Biochemist: The target is the transcriptional repressor MraZ.

Target sequence: MGYNMLLGQFKHSLDDKGRIIVPTRFRSKLGEQVVISKGFDGCLVLRAYDVFIKWQEQILLSSEGLKDSRILQRQIFANSLELNIDKVGRINLPANLLILANIKKEVMIIGLANKIEIWDIKAWENYLVNAENNLEQSAQNLIMNIEEKN

Starting minibinder: SELEILEAIDEELEDLLHDLAKAYDKAEAARKKLKASGEYDDTVKDLEAIIKSLAKAIKKLNKIQIKVQSEITALENQ

Backbone model:
């Protein structure tokens, strides 16, 4: 419920030490202790600690006998790191995660209800071009898949 | 245009936030060095007050920048 309040998009840039400002509207809902992870679409994902623990538990309940479950667990846990938001609202993005997400300087920070995503600005712009072209079809496909399952 | 003005303000706010955050870092480093000496307690106390004011200003500027960026987004969607 409370995590559904992470909404909006905001542009920031890295400082000379690889830190970005977390928008102040996100800080009260994230808390001071957060987890940064590699996302599925070439972005980074930031979650409040308790949100990450719940998500981690859901992933761990997947069958470890399945190869896809083990691949997902390695991707998530090997590239996740606990961080603290500092007293002026910055997080330090680890250099290896910046490389994995191809983040150069400018980022777009996206609120997605229970998490935020951090994208390189050019990667976000490219995503928007492709997503805008397919948005209605993707929504229709999702609705049809739900109806077919029922 | 209104959009161009807001975009210029956003860039100025980002630069100002980075400069204030640098000032915060330098003031905190000075505070730590003076405190470690043990000889300048009143100066350390004054510096701590300045550091707190910097953090408050940074938070306030971030709130202003959020409003500016929200207006840019609204104009771009018209």
């Amino acid at each position: 419920m409370g995590y559904n309040m992470l909404l909006g998009q905001f542009k920031h840039s890295l400082d000379d030490k690889g830190r970005i400002i977390v928008p102040t509207r996100f800080r009260s809902k994230l808390g001071e202790q957060v987890v940064i992870s590699k996302g599925f679409d070439g972005c980074l994902v930031l979650r409040a600690y308790d949100v990450f623990i719940k998500w981690q538990e859901q992933i761990l309940l997947s069958s470890e006998g399945l190869k896809d479950s083990r691949i997902l667990q390695r991707q998530i846990f090997a590239n996740s790191l606990e961080l603290n938001i500092d007293k002026v609202g910055r997080i330090n993005l680890p250099a290896n995660l910046l490389i994995l997400a191809n983040i150069k300087k400018e980022v777009m920070i996206i609120g997605l209800a229970n998490k935020i995503e951090i994208w390189d600005i050019k990667a976000w712009e490219n995503y928007l071009v492709n997503a805008e072209n397919n948005l209605e079809q993707s929504a229709q496909n999702l609705i049809m898949n739900i109806e077919e399952k029922n | 245009s209104e959009l161009e003005i807001l975009e210029a303000i956003d860039e100025e706010l980002e630069d100002l936030l980075h400069d204030l955050a640098k000032a915060y870092d330098k003031a905190e480093a000075a505070r730590k060095k003076l405190k470690a000496s043990g000889e300048y307690d009143d100066t350390v106390k004054d510096l701590e007050a300045i550091i707190k004011s910097l953090a408050k200003a940074i938070k306030k500027l971030n709130k202003i920048q959020i409003k500016v960026q929200s207006e840019i987004t609204a104009l771009e969607n018209q």

All structures and changes in binding here are predictions, not measurements. What does A55Q+N62F+Q65N+I66D do?

Structural biologist: The modelled interface deteriorates, so the starting design remains our template. On binder helix 2, F62 trades hydrogen bonds to target T24 and R27 for packing against I21, R27 and V88. Binder D66 loses isoleucine's contact with target P23 and R25. Either loss could matter, but the swaps come together.

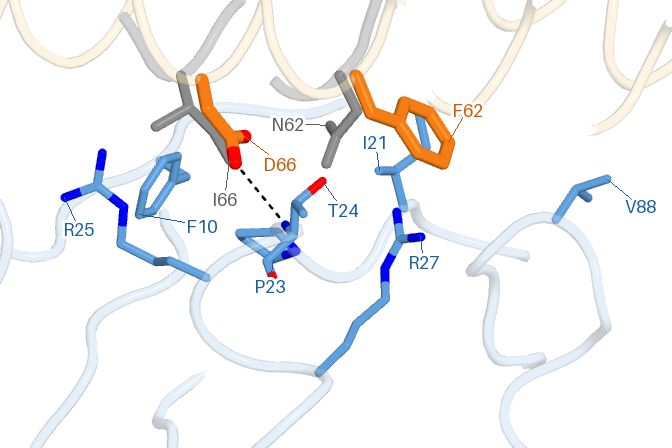
N62F and I66D near target F10, T24 and R27, with old side chains gray, new ones orange and target residues blue. These views use one predicted model apiece and draw its polar contacts as dashes; a bond that most other predictions lack is treated as absent in the text.

Biochemist: What about E14R+L17I+H18F+Y24R?

Structural biologist: The modelled interface deteriorates sharply, with no reliable placement of the binder. In the template's helix 1, E14 hydrogen-bonds to target H12 and S13, and H18 to target S13, while L17 and Y24 rest against target I21 and V88 respectively. No single swap can be blamed.

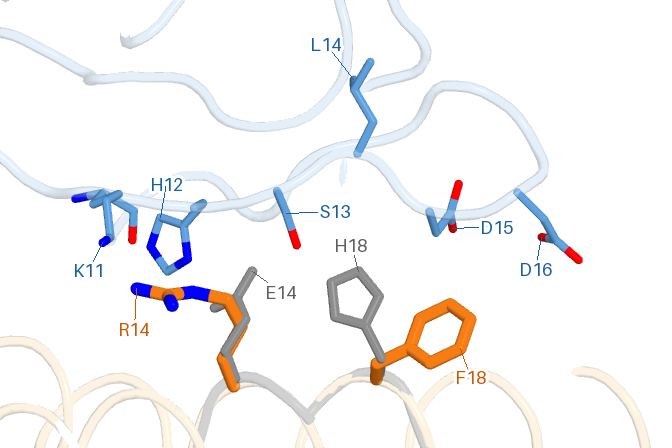
E14R and H18F overlaid on the template's pose, near target H12, S13 and D15.

Biochemist: And Y24K alone?

Structural biologist: It causes a large deterioration, and the pose becomes uncertain. Binder Y24 lies against target V88, and a flexible, charged lysine probably covers that nonpolar side chain less well than a ring.

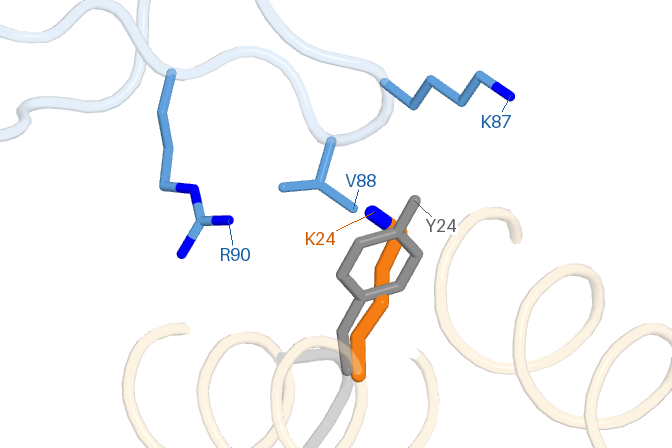
Y24K overlaid on the template's pose, beside target K87, V88 and R90.

Biochemist: How does I66W fare?

Structural biologist: The modelled interface is essentially unchanged, and the template keeps I66. Tryptophan retains packing with target F10 and R25 but not P23 or T24, while binder N62 shifts a hydrogen bond from target R27 to H12. Extra bulk seems tolerated without helping.

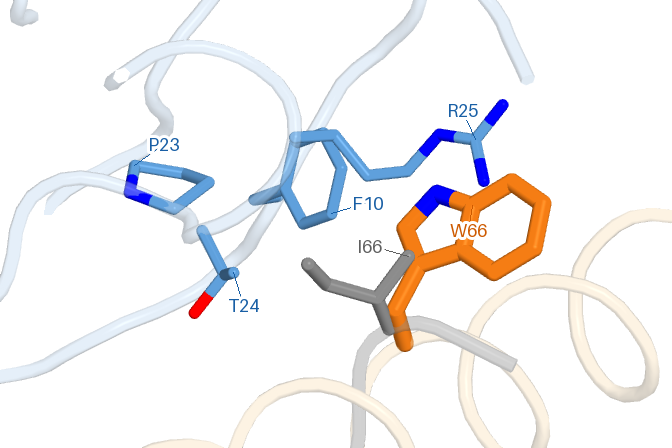
I66W among target F10, P23, T24 and R25.

Biochemist: What happens with Y24S+D25N+K59Q+S70R?

Structural biologist: The modelled interface deteriorates greatly, leaving no trustworthy pose. The variant removes both the ring against target V88 and the charge that pairs with target R19 and R90. Those are likelier causes than losing binder K59 and S70, which only graze the target.

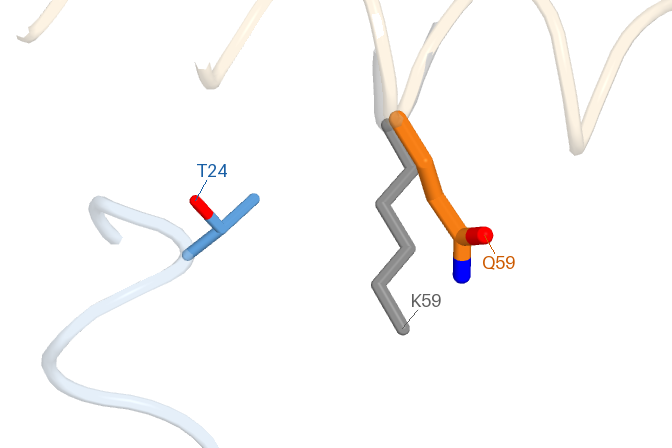
K59Q overlaid on the template's pose, next to target T24.

Biochemist: And A21P+K22H+Q65N+S70E?

Structural biologist: The modelled interface deteriorates. Binder E70 gains a salt bridge to target R25, but E14 loses its hydrogen bonds to target S13, and L17 leaves target I21. Proline lacks a backbone amide hydrogen and may distort helix 1, though its effect isn't isolated.

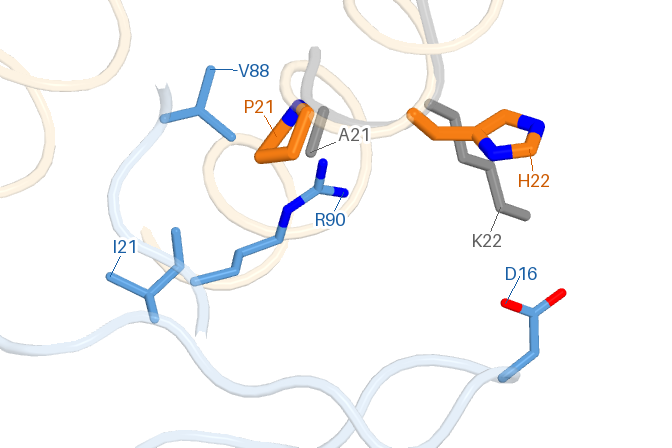
A21P and K22H near target D16, I21, V88 and R90.

Biochemist: What does H18V do?

Structural biologist: It brings a steep deterioration, and the binder cannot be placed with confidence. Binder H18 hydrogen-bonds to target S13 and leans on D15. Valine's short, nonpolar side chain cannot make such bonds, which may explain the result.

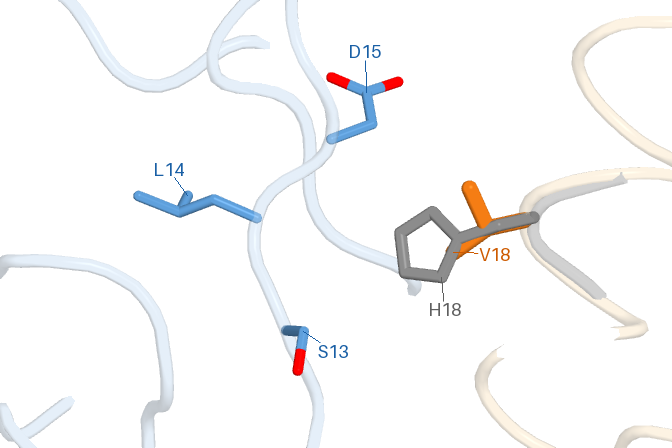
H18V beside target S13, L14 and D15.

Biochemist: How about N62T?

Structural biologist: The modelled interface deteriorates severely, with no dependable pose. Binder N62 hydrogen-bonds to target T24 and R27. Threonine is polar too, but perhaps too short and branched to reach them.

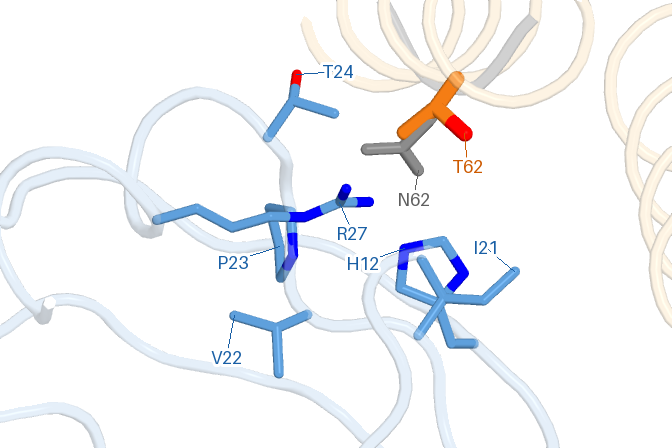
N62T overlaid on the template's pose, near target P23, T24 and R27.

Biochemist: And A21S+N62D+Q69K+T73S?

Structural biologist: The modelled interface deteriorates, despite new salt bridges from binder D62 to target R27 and binder K22 to target D16. Binder K69 keeps the hydrogen bond to target K11's backbone but loses the packing there. The contacts don't clearly explain this outcome.

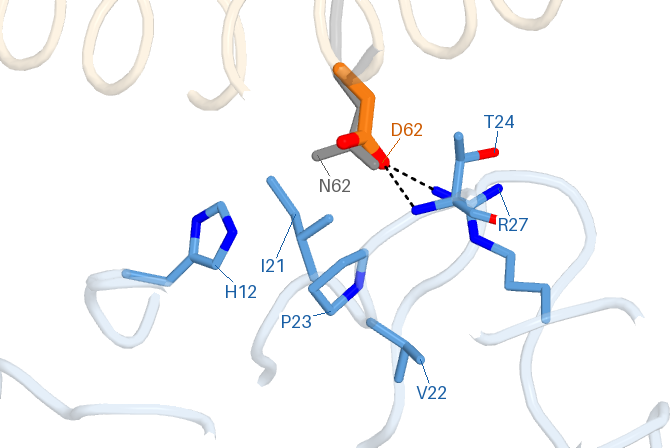
N62D near target I21, T24 and R27.

Biochemist: What comes of D25Y?

Structural biologist: The modelled interface deteriorates heavily. The salt bridges to target R19 and R90 disappear, and the binder adopts another pose, its tyrosine against target G8, Q9, I110 and W124. The aspartate probably helps anchor the original placement.

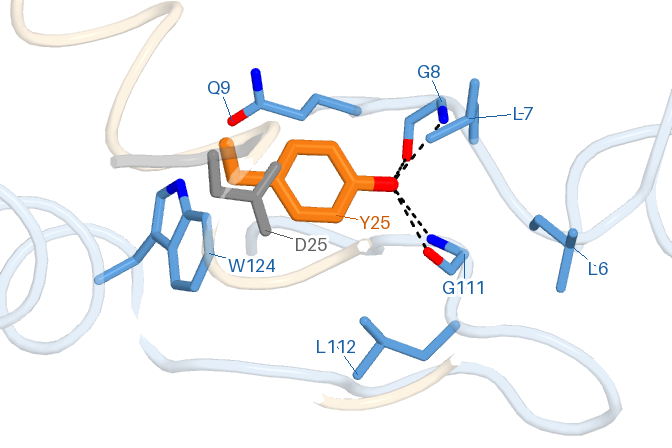
D25Y near target G8, Q9 and W124, with the old binder overlaid on the new pose.

Biochemist: And S70E by itself?

Structural biologist: The modelled interface improves, and this variant becomes the template. Serine only brushes target F10 and R25, whereas the longer, negative glutamate forms a salt bridge with R25. That apparently outweighs binder N62 losing its hydrogen bond to target R27. The accompanying swaps probably masked this benefit earlier.

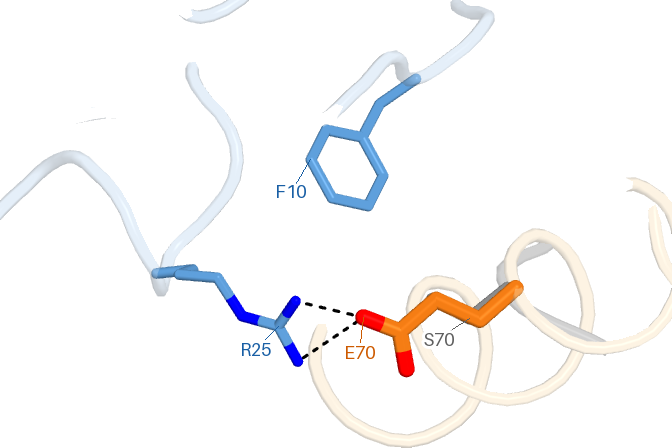
S70E beside target F10 and R25.

Biochemist: What about A21L+N62Q+K63D+K67D?

Structural biologist: The modelled interface improves, so all four swaps join E70 in the template. Where alanine touched only target R90, binder L21 also reaches the nonpolar target residues I21 and V88. Binder Q62 leaves target T24, lies against I21, and hydrogen-bonds to R27 and the V88 backbone. Binder D63 adds a hydrogen bond to target T24, and D67 makes a new salt bridge to target R25, although binder H18 loses its bond to target S13's side chain. Replacing lysines with acids plausibly suits this arginine-bearing surface, but no swap earns the credit alone.

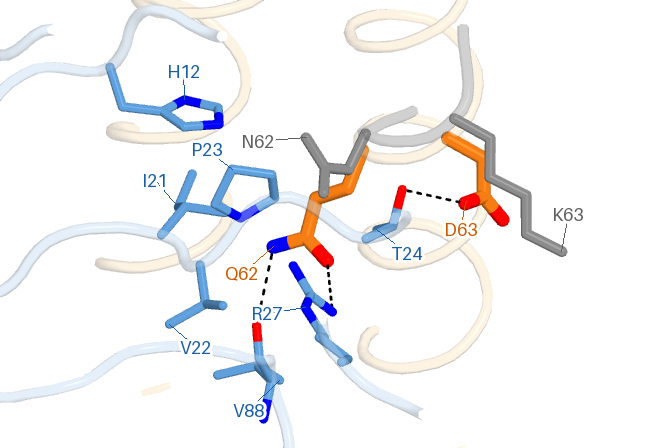
N62Q and K63D near target I21, T24, R27 and V88.

Biochemist: How does D25Y fare on this template?

Structural biologist: Again the modelled interface deteriorates sharply, now without a convincing pose. The added contacts elsewhere apparently cannot replace the charge pairing with target R19 and R90.

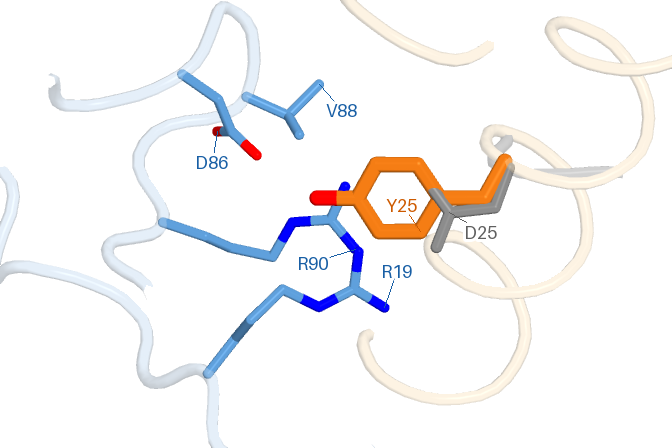
D25Y overlaid on the template's pose, near target R19, V88 and R90.

Biochemist: And E14W+L21K+I58V+D63Y?

Structural biologist: There is a large deterioration, and the binder relocates. Its W14 sits by target K17 and P94 instead of H12 and S13, its K21 and V58 leave target V88 for the area around I99, and its Y63 finds no stable partner. Lost hydrogen bonds and a lysine beside target R90 could both disfavor the old site.

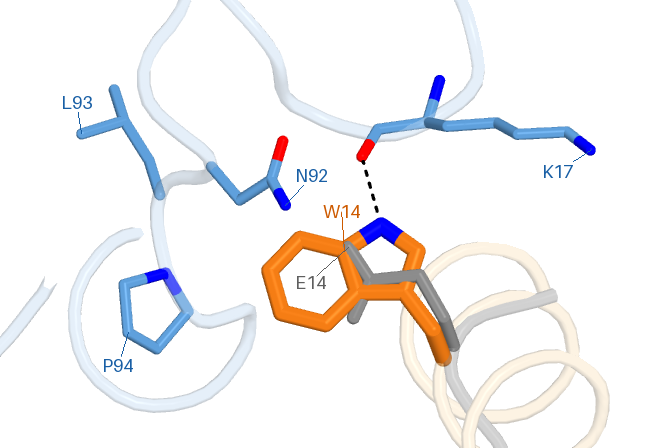
E14W near target K17, N92, L93 and P94, with the old binder overlaid on the new pose.

Biochemist: What does L21Q+D63N+Q65L+D67E give?

Structural biologist: The modelled interface deteriorates greatly, and the pose is too uncertain to read. A polar glutamine may suit target I21 and V88 poorly, but the binder's partners for target T24 and R25 change as well.

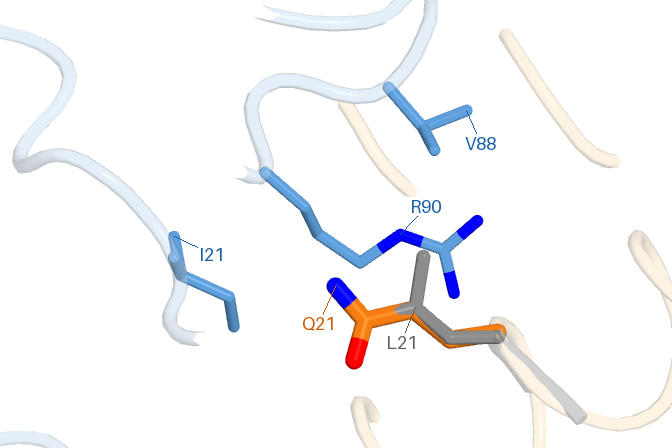
L21Q overlaid on the template's pose, beside target I21, V88 and R90.

Biochemist: How about Y24I?

Structural biologist: The modelled interface deteriorates. Isoleucine hardly reaches target V88, where tyrosine made steady contact. Together with Y24K, this suggests that the ring's size and shape matter beyond simple hydrophobicity.

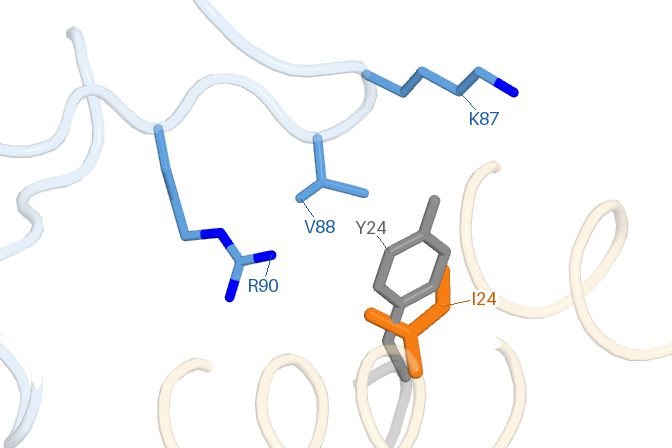
Y24I beside target K87, V88 and R90.

Biochemist: And L21V+V44I+A49S+Q69K?

Structural biologist: The modelled interface deteriorates steeply. Binder V21 loses target I21 and V88 and only skims R90, while binder K69 gives up glutamine's hold on target F10 and K11. Binder E14 also parts from target H12 and the S13 backbone. Binder positions 44 and 49 make no lasting contact before or after, so the other swaps are likelier causes.

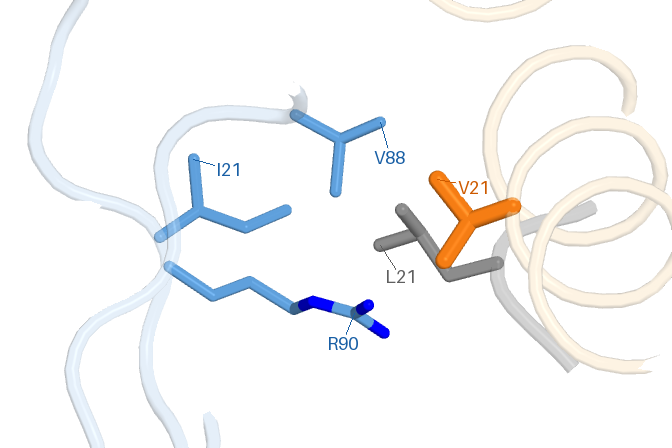
L21V beside target I21, V88 and R90.

Biochemist: Which design is best overall?

Structural biologist: The template carrying A21L+N62Q+K63D+K67D+S70E. Its interface is confidently predicted and greatly improved over the start.

Final sequence: SELEILEAIDEELEDLLHDLLKAYDKAEAARKKLKASGEYDDTVKDLEAIIKSLAKAIKKLQDIQIDVQEEITALENQ

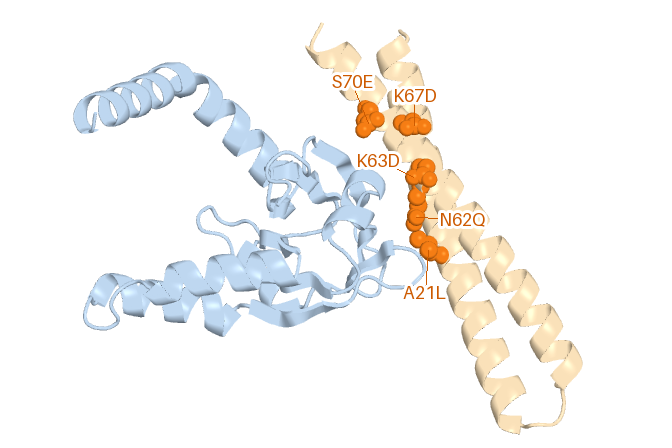
The final complex, with the target pale blue, the binder pale orange and side chains that differ from the start as orange spheres.

Biochemist: So what does this target want from a binder?

Structural biologist: On helix 1, the predictions favor an acid, D25, facing target R19 and R90, and hydrogen-bonding side chains, E14 and H18, along target H12 and S13. They also favor covering target I21 and V88 with the binder's nonpolar L17, L21 and I58 and aromatic Y24.

On helix 2, they favor an amide at 62 that reaches target R27, a hydrophobic residue at 66 against target F10, and Q69 along target K11. Acids fit nearby, with D63 at target T24 and D67 and E70 at target R25, though only E70's benefit is shown alone.

Single swaps argue against replacing the binder's Y24 ring with lysine or isoleucine, trading D25 for tyrosine, or putting short, branched residues at 18 or 62. Combined swaps suggest, less firmly, avoiding proline in helix 1, smaller or polar replacements for L21, and lysine at 69.